Varying a minibinder against an Eggerthellaceae helix-turn-helix protein

The target is a helix-turn-helix protein from the bacterial family Eggerthellaceae, and the sequence used here may be one domain of it. The binder is a 91-residue miniprotein.

Target sequence: MREMTPTALSKYREARGMNRSDLARATGMQAGTIAWIETGRFVPYPSQLQKIADALDVDDPESLLAEIHEMQATS

Starting binder: PDYLDRPGLTFEDLEDVLMAMNTFMNKSPGKVTPEIEAAFDQFQKDYIEAEKAGDLEFLYRATQRARAVFEKHGVWPEVMEILEALLAAKQ

Predicted complex (target, then binder):
Amino acid sequence: MREMTPTALSKYREARGMNRSDLARATGMQAGTIAWIETGRFVPYPSQLQKIADALDVDDPESLLAEIHEMQATS
Amino acid sequence: PDYLDRPGLTFEDLEDVLMAMNTFMNKSPGKVTPEIEAAFDQFQKDYIEAEKAGDLEFLYRATQRARAVFEKHGVWPEVMEILEALLAAKQ
Repeated sequence: MREMTPTALSKYREARGMNRSDLARATGMQAGTIAWIETGRFVPYPSQLQKIADALDVDDPESLLAEIHEMQATS
Repeated sequence: PDYLDRPGLTFEDLEDVLMAMNTFMNKSPGKVTPEIEAAFDQFQKDYIEAEKAGDLEFLYRATQRARAVFEKHGVWPEVMEILEALLAAKQ
């Protein structure tokens, strides 16, 4: 059974001040596809991953797919 | 017999087809023509819209449109092999 684990893509996108629509436009993809990649529902095929890496100026495309776990901020 | 000829297919069943196609795109990039890529991207778009609308018939038709392109390029049997492996892993 597949587990859906969020990827680092959201962190990189937010660091550039982009929302999902901004990244979708920059890559020629759909915002819904960006959301799937960020939530871990979909693993982009090589051409898609490279387009995203290029749009975000990331040297190592595999860094975008690193698994993350959302954690509450410690107060 | 063809997986898509089964009665009672669900959204999950058709998502499994999409995921098998995506796995094919990742495993065999040298076989991915521009037409295959466009067909997969359109299927992905149609899936997102069908899920929002709860429209299984629309999704089934979109799946068949994408399948037709994969079949035209001779890659549908490989996708079905991948699908079988995905289904076995769910056991």

The site spans helices and loops of the target. It includes the aromatic side chains W36, F42 and Y45, the backbone of V43, and the positively charged R2, R41 and K51. The binder meets it with its first two helices.

All structures and binding effects described here come from computation, not from measurement in a lab. Each variant carries one mutation and is compared with the baseline, the best design up to that point.

What does Q44Y, in binder helix 2, do?

Prediction: The variant ranks lower. Glutamine rests against the target's F42, whereas tyrosine leaves the binder without a reliably modelled position. Its rigid ring may be too bulky for this spot.

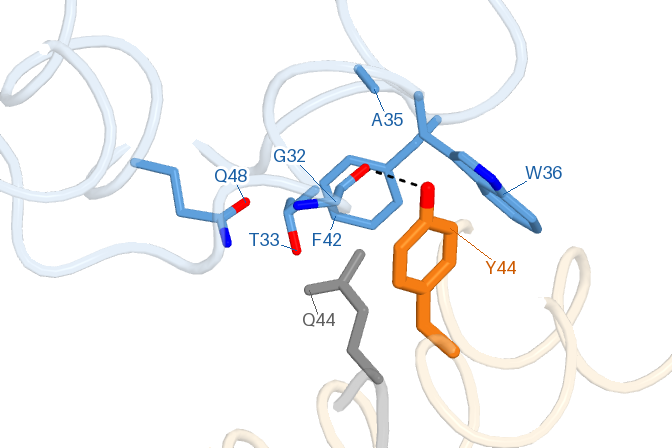
Q44Y near target T33, W36, F42 and Q48, with the old side chain in gray, the new one in orange and target residues in blue. Only one of the repeated predictions is pictured each time, with dashes for its possible hydrogen bonds; the text counts only contacts that most of the models share.

What happens with Y47F, further along helix 2?

Prediction: This is expected to be a stronger binder, and it becomes the baseline. Both rings lie against the target's W36, so the contacts alone do not explain the gain. Phenylalanine lacks tyrosine's hydroxyl, which may be costly to bury there.

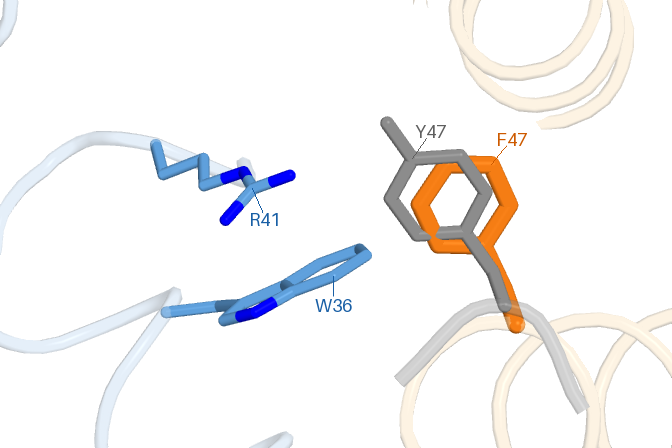
Y47F beside target W36 and R41.

How does F47M fare at the same position?

Prediction: It is predicted to weaken binding. Methionine still touches target W36, but binder L18 no longer does, and binder E37 loses its hydrogen bonds to target Y45 and S47. A flat ring may seat the helices better than a flexible chain.

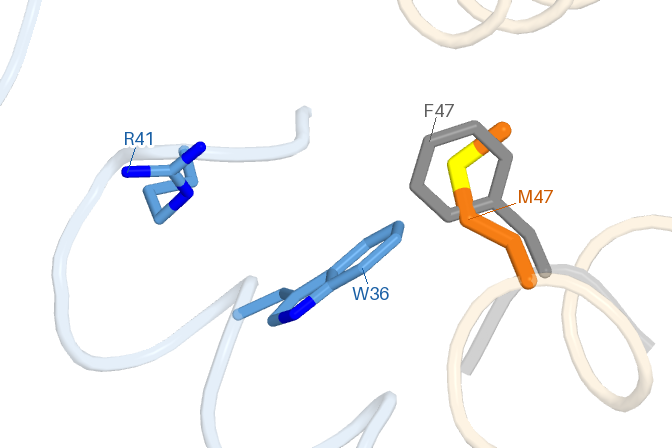
F47M with target W36 and R41.

What about F40M, also in helix 2?

Prediction: The result is a predicted loss. Methionine keeps phenylalanine's contacts with target F42 and Y45. However, binder L18 parts from F42, and binder E37 loses its hydrogen bond to Y45 and its salt bridge to target K51. The ring's shape seems to support the surrounding interface.

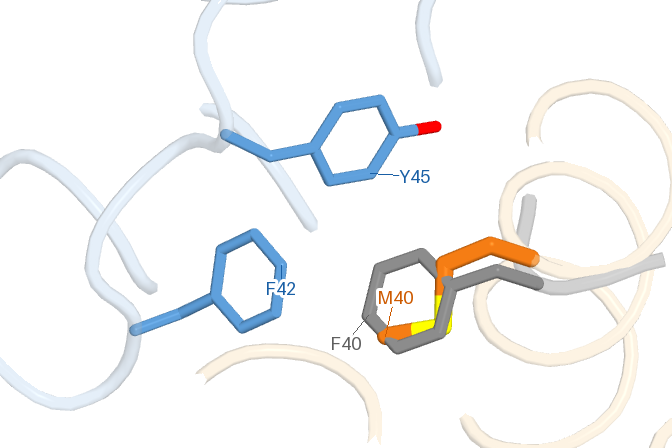
F40M alongside target F42 and Y45.

And F40W?

Prediction: This variant ranks far lower. Where phenylalanine nestles against target F42 and Y45, tryptophan yields no dependable model of the complex. Being aromatic is apparently not enough, and the larger ring system probably does not fit.

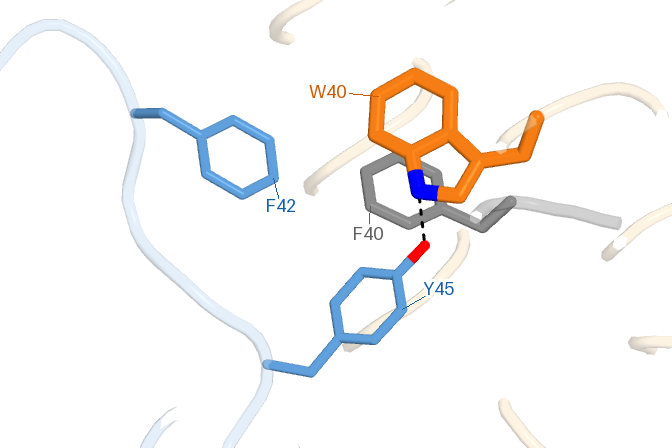
F40W with target F42 and Y45.

What is the effect of E12W, in binder helix 1?

Prediction: A weaker binder is expected. Neither glutamate nor tryptophan makes lasting contact with the target here, so the contacts leave this result unexplained.

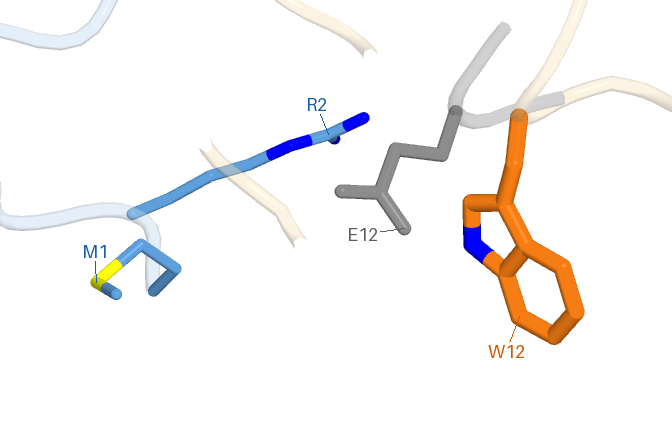
E12W shown with target M1 and R2.

How does E51T, in helix 2, compare?

Prediction: It brings a large predicted loss. The glutamate forms a salt bridge with target R41, and with threonine the binder's placement becomes uncertain. A short, neutral side chain cannot supply that charge pairing, which is the likely cause.

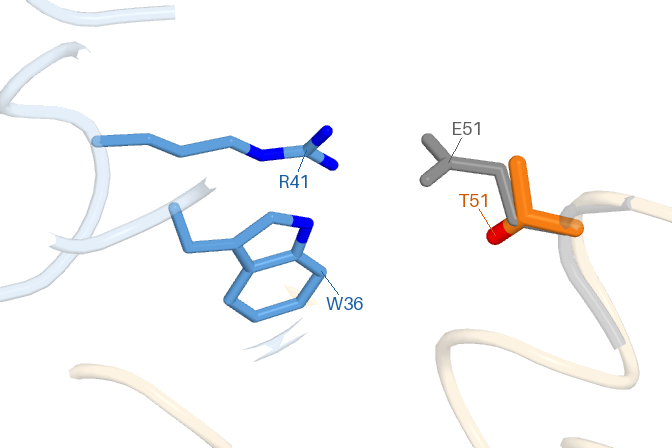
E51T overlaid on the baseline's pose, with target W36 and R41.

Back at binder position 47, what does F47L do?

Prediction: It ranks lower. Leucine maintains contact with target W36, but binder L18 loses it, and binder E37 gives up its hydrogen bond to target Y45 and its salt bridge to K51. As with methionine, a nonpolar chain seems an incomplete substitute for the ring.

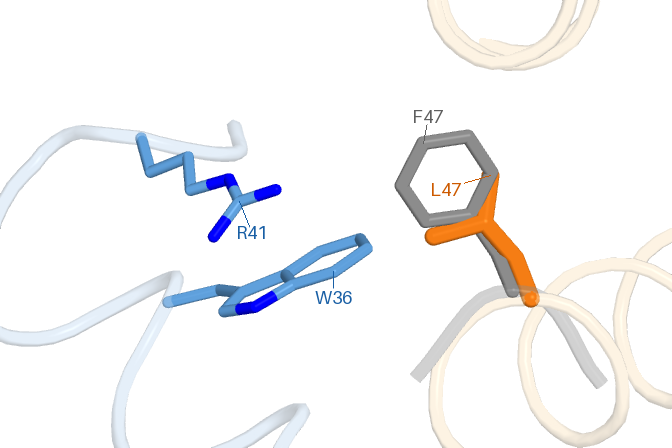
F47L next to target W36 and R41.

What follows from N26Q, in helix 1?

Prediction: The mutation is predicted to strengthen binding, and it joins Y47F in the baseline. Asparagine leans on target Y45. Glutamine keeps that contact and adds a hydrogen bond to the backbone of target V43. Its extra methylene plausibly brings the same amide group within reach of the loop.

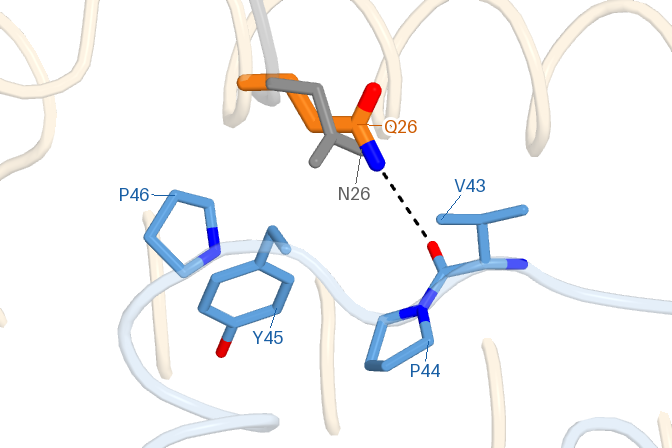
N26Q beside target V43, P44, Y45 and P46.

How does the binder respond to F40P?

Prediction: It is expected to be a much weaker binder. The ring that met target F42 and Y45 is gone, and no trustworthy bound arrangement emerges. Proline also lacks the backbone NH used in helical hydrogen bonding, so it may distort helix 2.

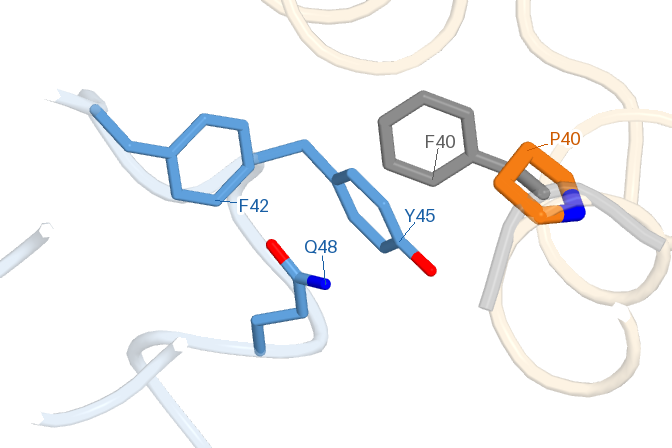
F40P with target F42, Y45 and Q48.

What does Q44S change?

Prediction: The variant ranks far lower. In this baseline, the glutamine touches target F42 and hydrogen bonds to target Q48. With serine, the complex cannot be modelled with confidence, perhaps because the side chain is too short to reach either partner.

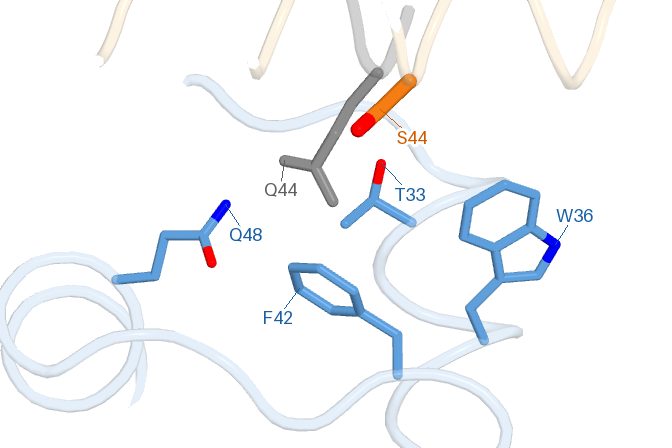
Q44S among target T33, W36, F42 and Q48.

Where does Q26D rank?

Prediction: It ranks far below the baseline. Glutamine engages the target's V43 backbone and Y45 ring, while the aspartate variant has no well-defined placement. Aspartate is shorter, and its charged side chain cannot donate a hydrogen bond, so it probably suits this loop poorly.

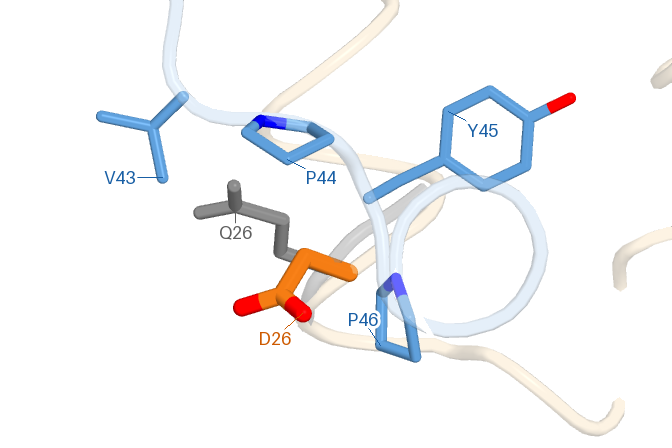
Q26D superimposed on the baseline's pose, with target V43 through P46.

What happens with F47D?

Prediction: Binding is predicted to weaken sharply. The ring that lay against target W36 is removed, and the binding geometry becomes unclear. Aspartate offers little nonpolar surface, and shielding its charge from water beside a tryptophan is likely to be expensive.

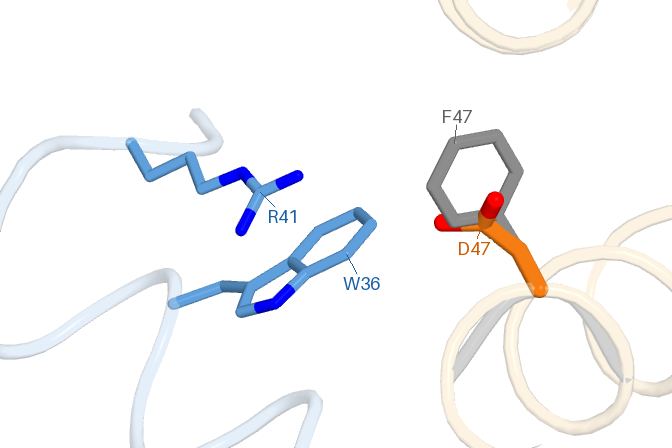
F47D laid onto the baseline's pose, with target W36 and R41.

And the same side chain at binder position 44, Q44D?

Prediction: This is a large predicted loss. Glutamine's contacts with target F42 and Q48 give way to an unreliable model. Together with serine, the result suggests that short polar side chains leave this space poorly filled, and the charge may add a penalty.

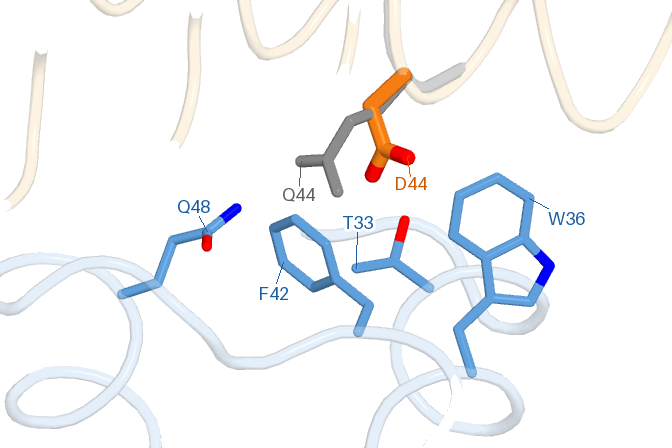
Q44D overlaid on the baseline's pose, with target T33, W36, F42 and Q48.

How does E51D fare?

Prediction: A far weaker binder is expected. Aspartate retains the negative charge that glutamate pairs with target R41, yet the binder finds no convincing position. Since aspartate is one methylene shorter, the salt bridge appears to depend on reach as well as charge.

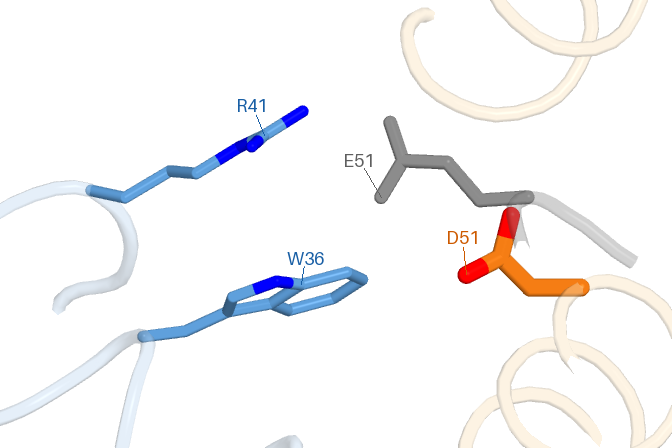
E51D near target W36 and R41.

What does L18A do in helix 1?

Prediction: It ranks much lower. Leucine touches both W36 and F42 of the target in this baseline, and the alanine variant cannot be placed reliably. A lone methyl group probably leaves a gap beside those rings.

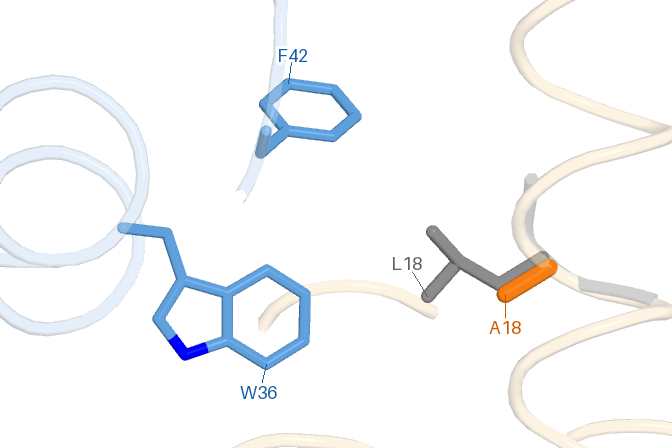
L18A superimposed on the baseline's pose, with target W36 and F42.

What about the next binder residue, with M19W?

Prediction: The mutation is predicted to weaken binding. Methionine sits against target F42, whereas tryptophan contacts target R2 instead. Binder L18 also loses touch with F42. The new contact with a flexible arginine apparently does not make up for the packing lost around that ring.

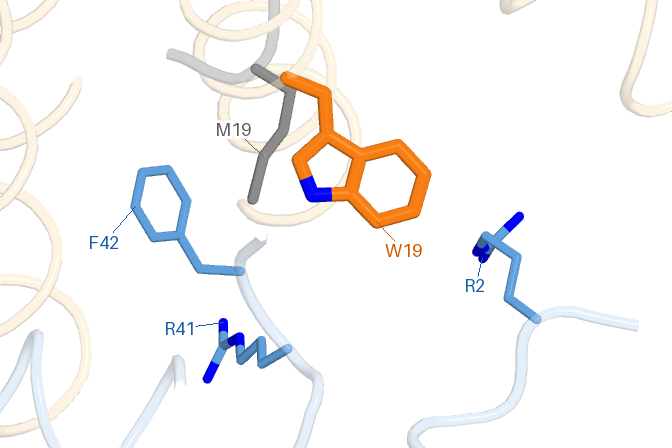
M19W with target R2, R41 and F42.

What is the effect of Q44L?

Prediction: It gives a predicted gain and is carried into the baseline. Leucine gives up glutamine's hydrogen bond to target Q48, keeps the contact with F42, and also reaches target T33 and W36. Binder L18 no longer touches F42, but the broader nonpolar packing seems to outweigh these losses. Leucine may fill a space for which serine and aspartate are too small and polar, and tyrosine too large.

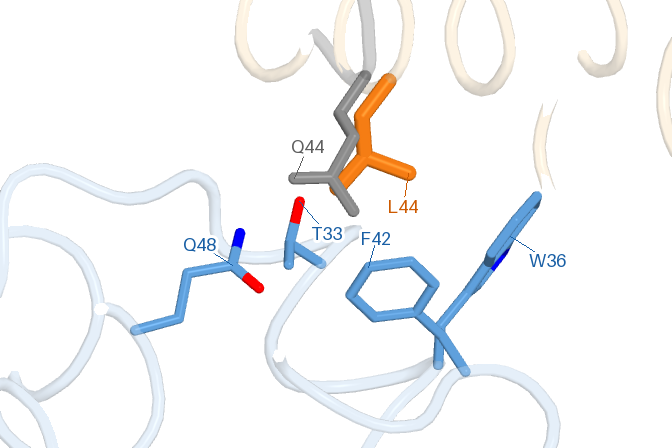
Q44L among target T33, W36, F42 and Q48.

The best design overall combines N26Q, Q44L and Y47F. It ranks far higher than the start, and its interface is predicted with confidence.

Final binder: PDYLDRPGLTFEDLEDVLMAMNTFMQKSPGKVTPEIEAAFDQFLKDFIEAEKAGDLEFLYRATQRARAVFEKHGVWPEVMEILEALLAAKQ

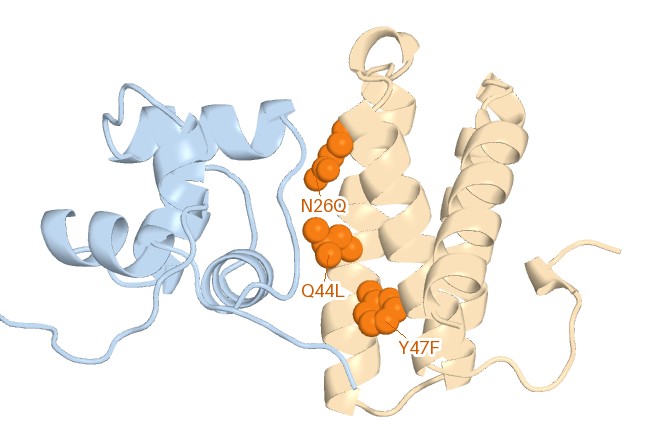
The whole final complex, with the target in pale blue, the binder in pale orange and the side chains that differ from the start as orange spheres.

For this target, the predictions favor closely fitted nonpolar side chains around its aromatic residues. Binder L18, F47 and I48 meet target W36, binder M19 and F40 meet target F42, and binder L44 spans both rings. Binder F40 and M25 also cover target Y45. Among the residues tried, phenylalanine is preferred at binder positions 40 and 47, leucine at 18 and 44, and methionine at 19.

Around that core, the predictions favor polar side chains long enough to reach their partners: glutamine at binder position 26 for the target's V43 backbone, and glutamate at 51 for target R41. The final model also pairs binder E15 with target R2 and R41, binder N22 with the target's V43 backbone, binder E37 with target Y45, S47 and K51, and binder D41 with target Y45, though no variant tests those positions.

The changes to avoid in the binder, according to the predictions, are oversized rings at 19, 40 and 44, shortened side chains at 18, 26, 44 and 51, nonaromatic replacements at 40 and 47, and tryptophan at 12. Proline at 40 and aspartate facing the target's aromatic patch at 44 or 47 are especially disfavored.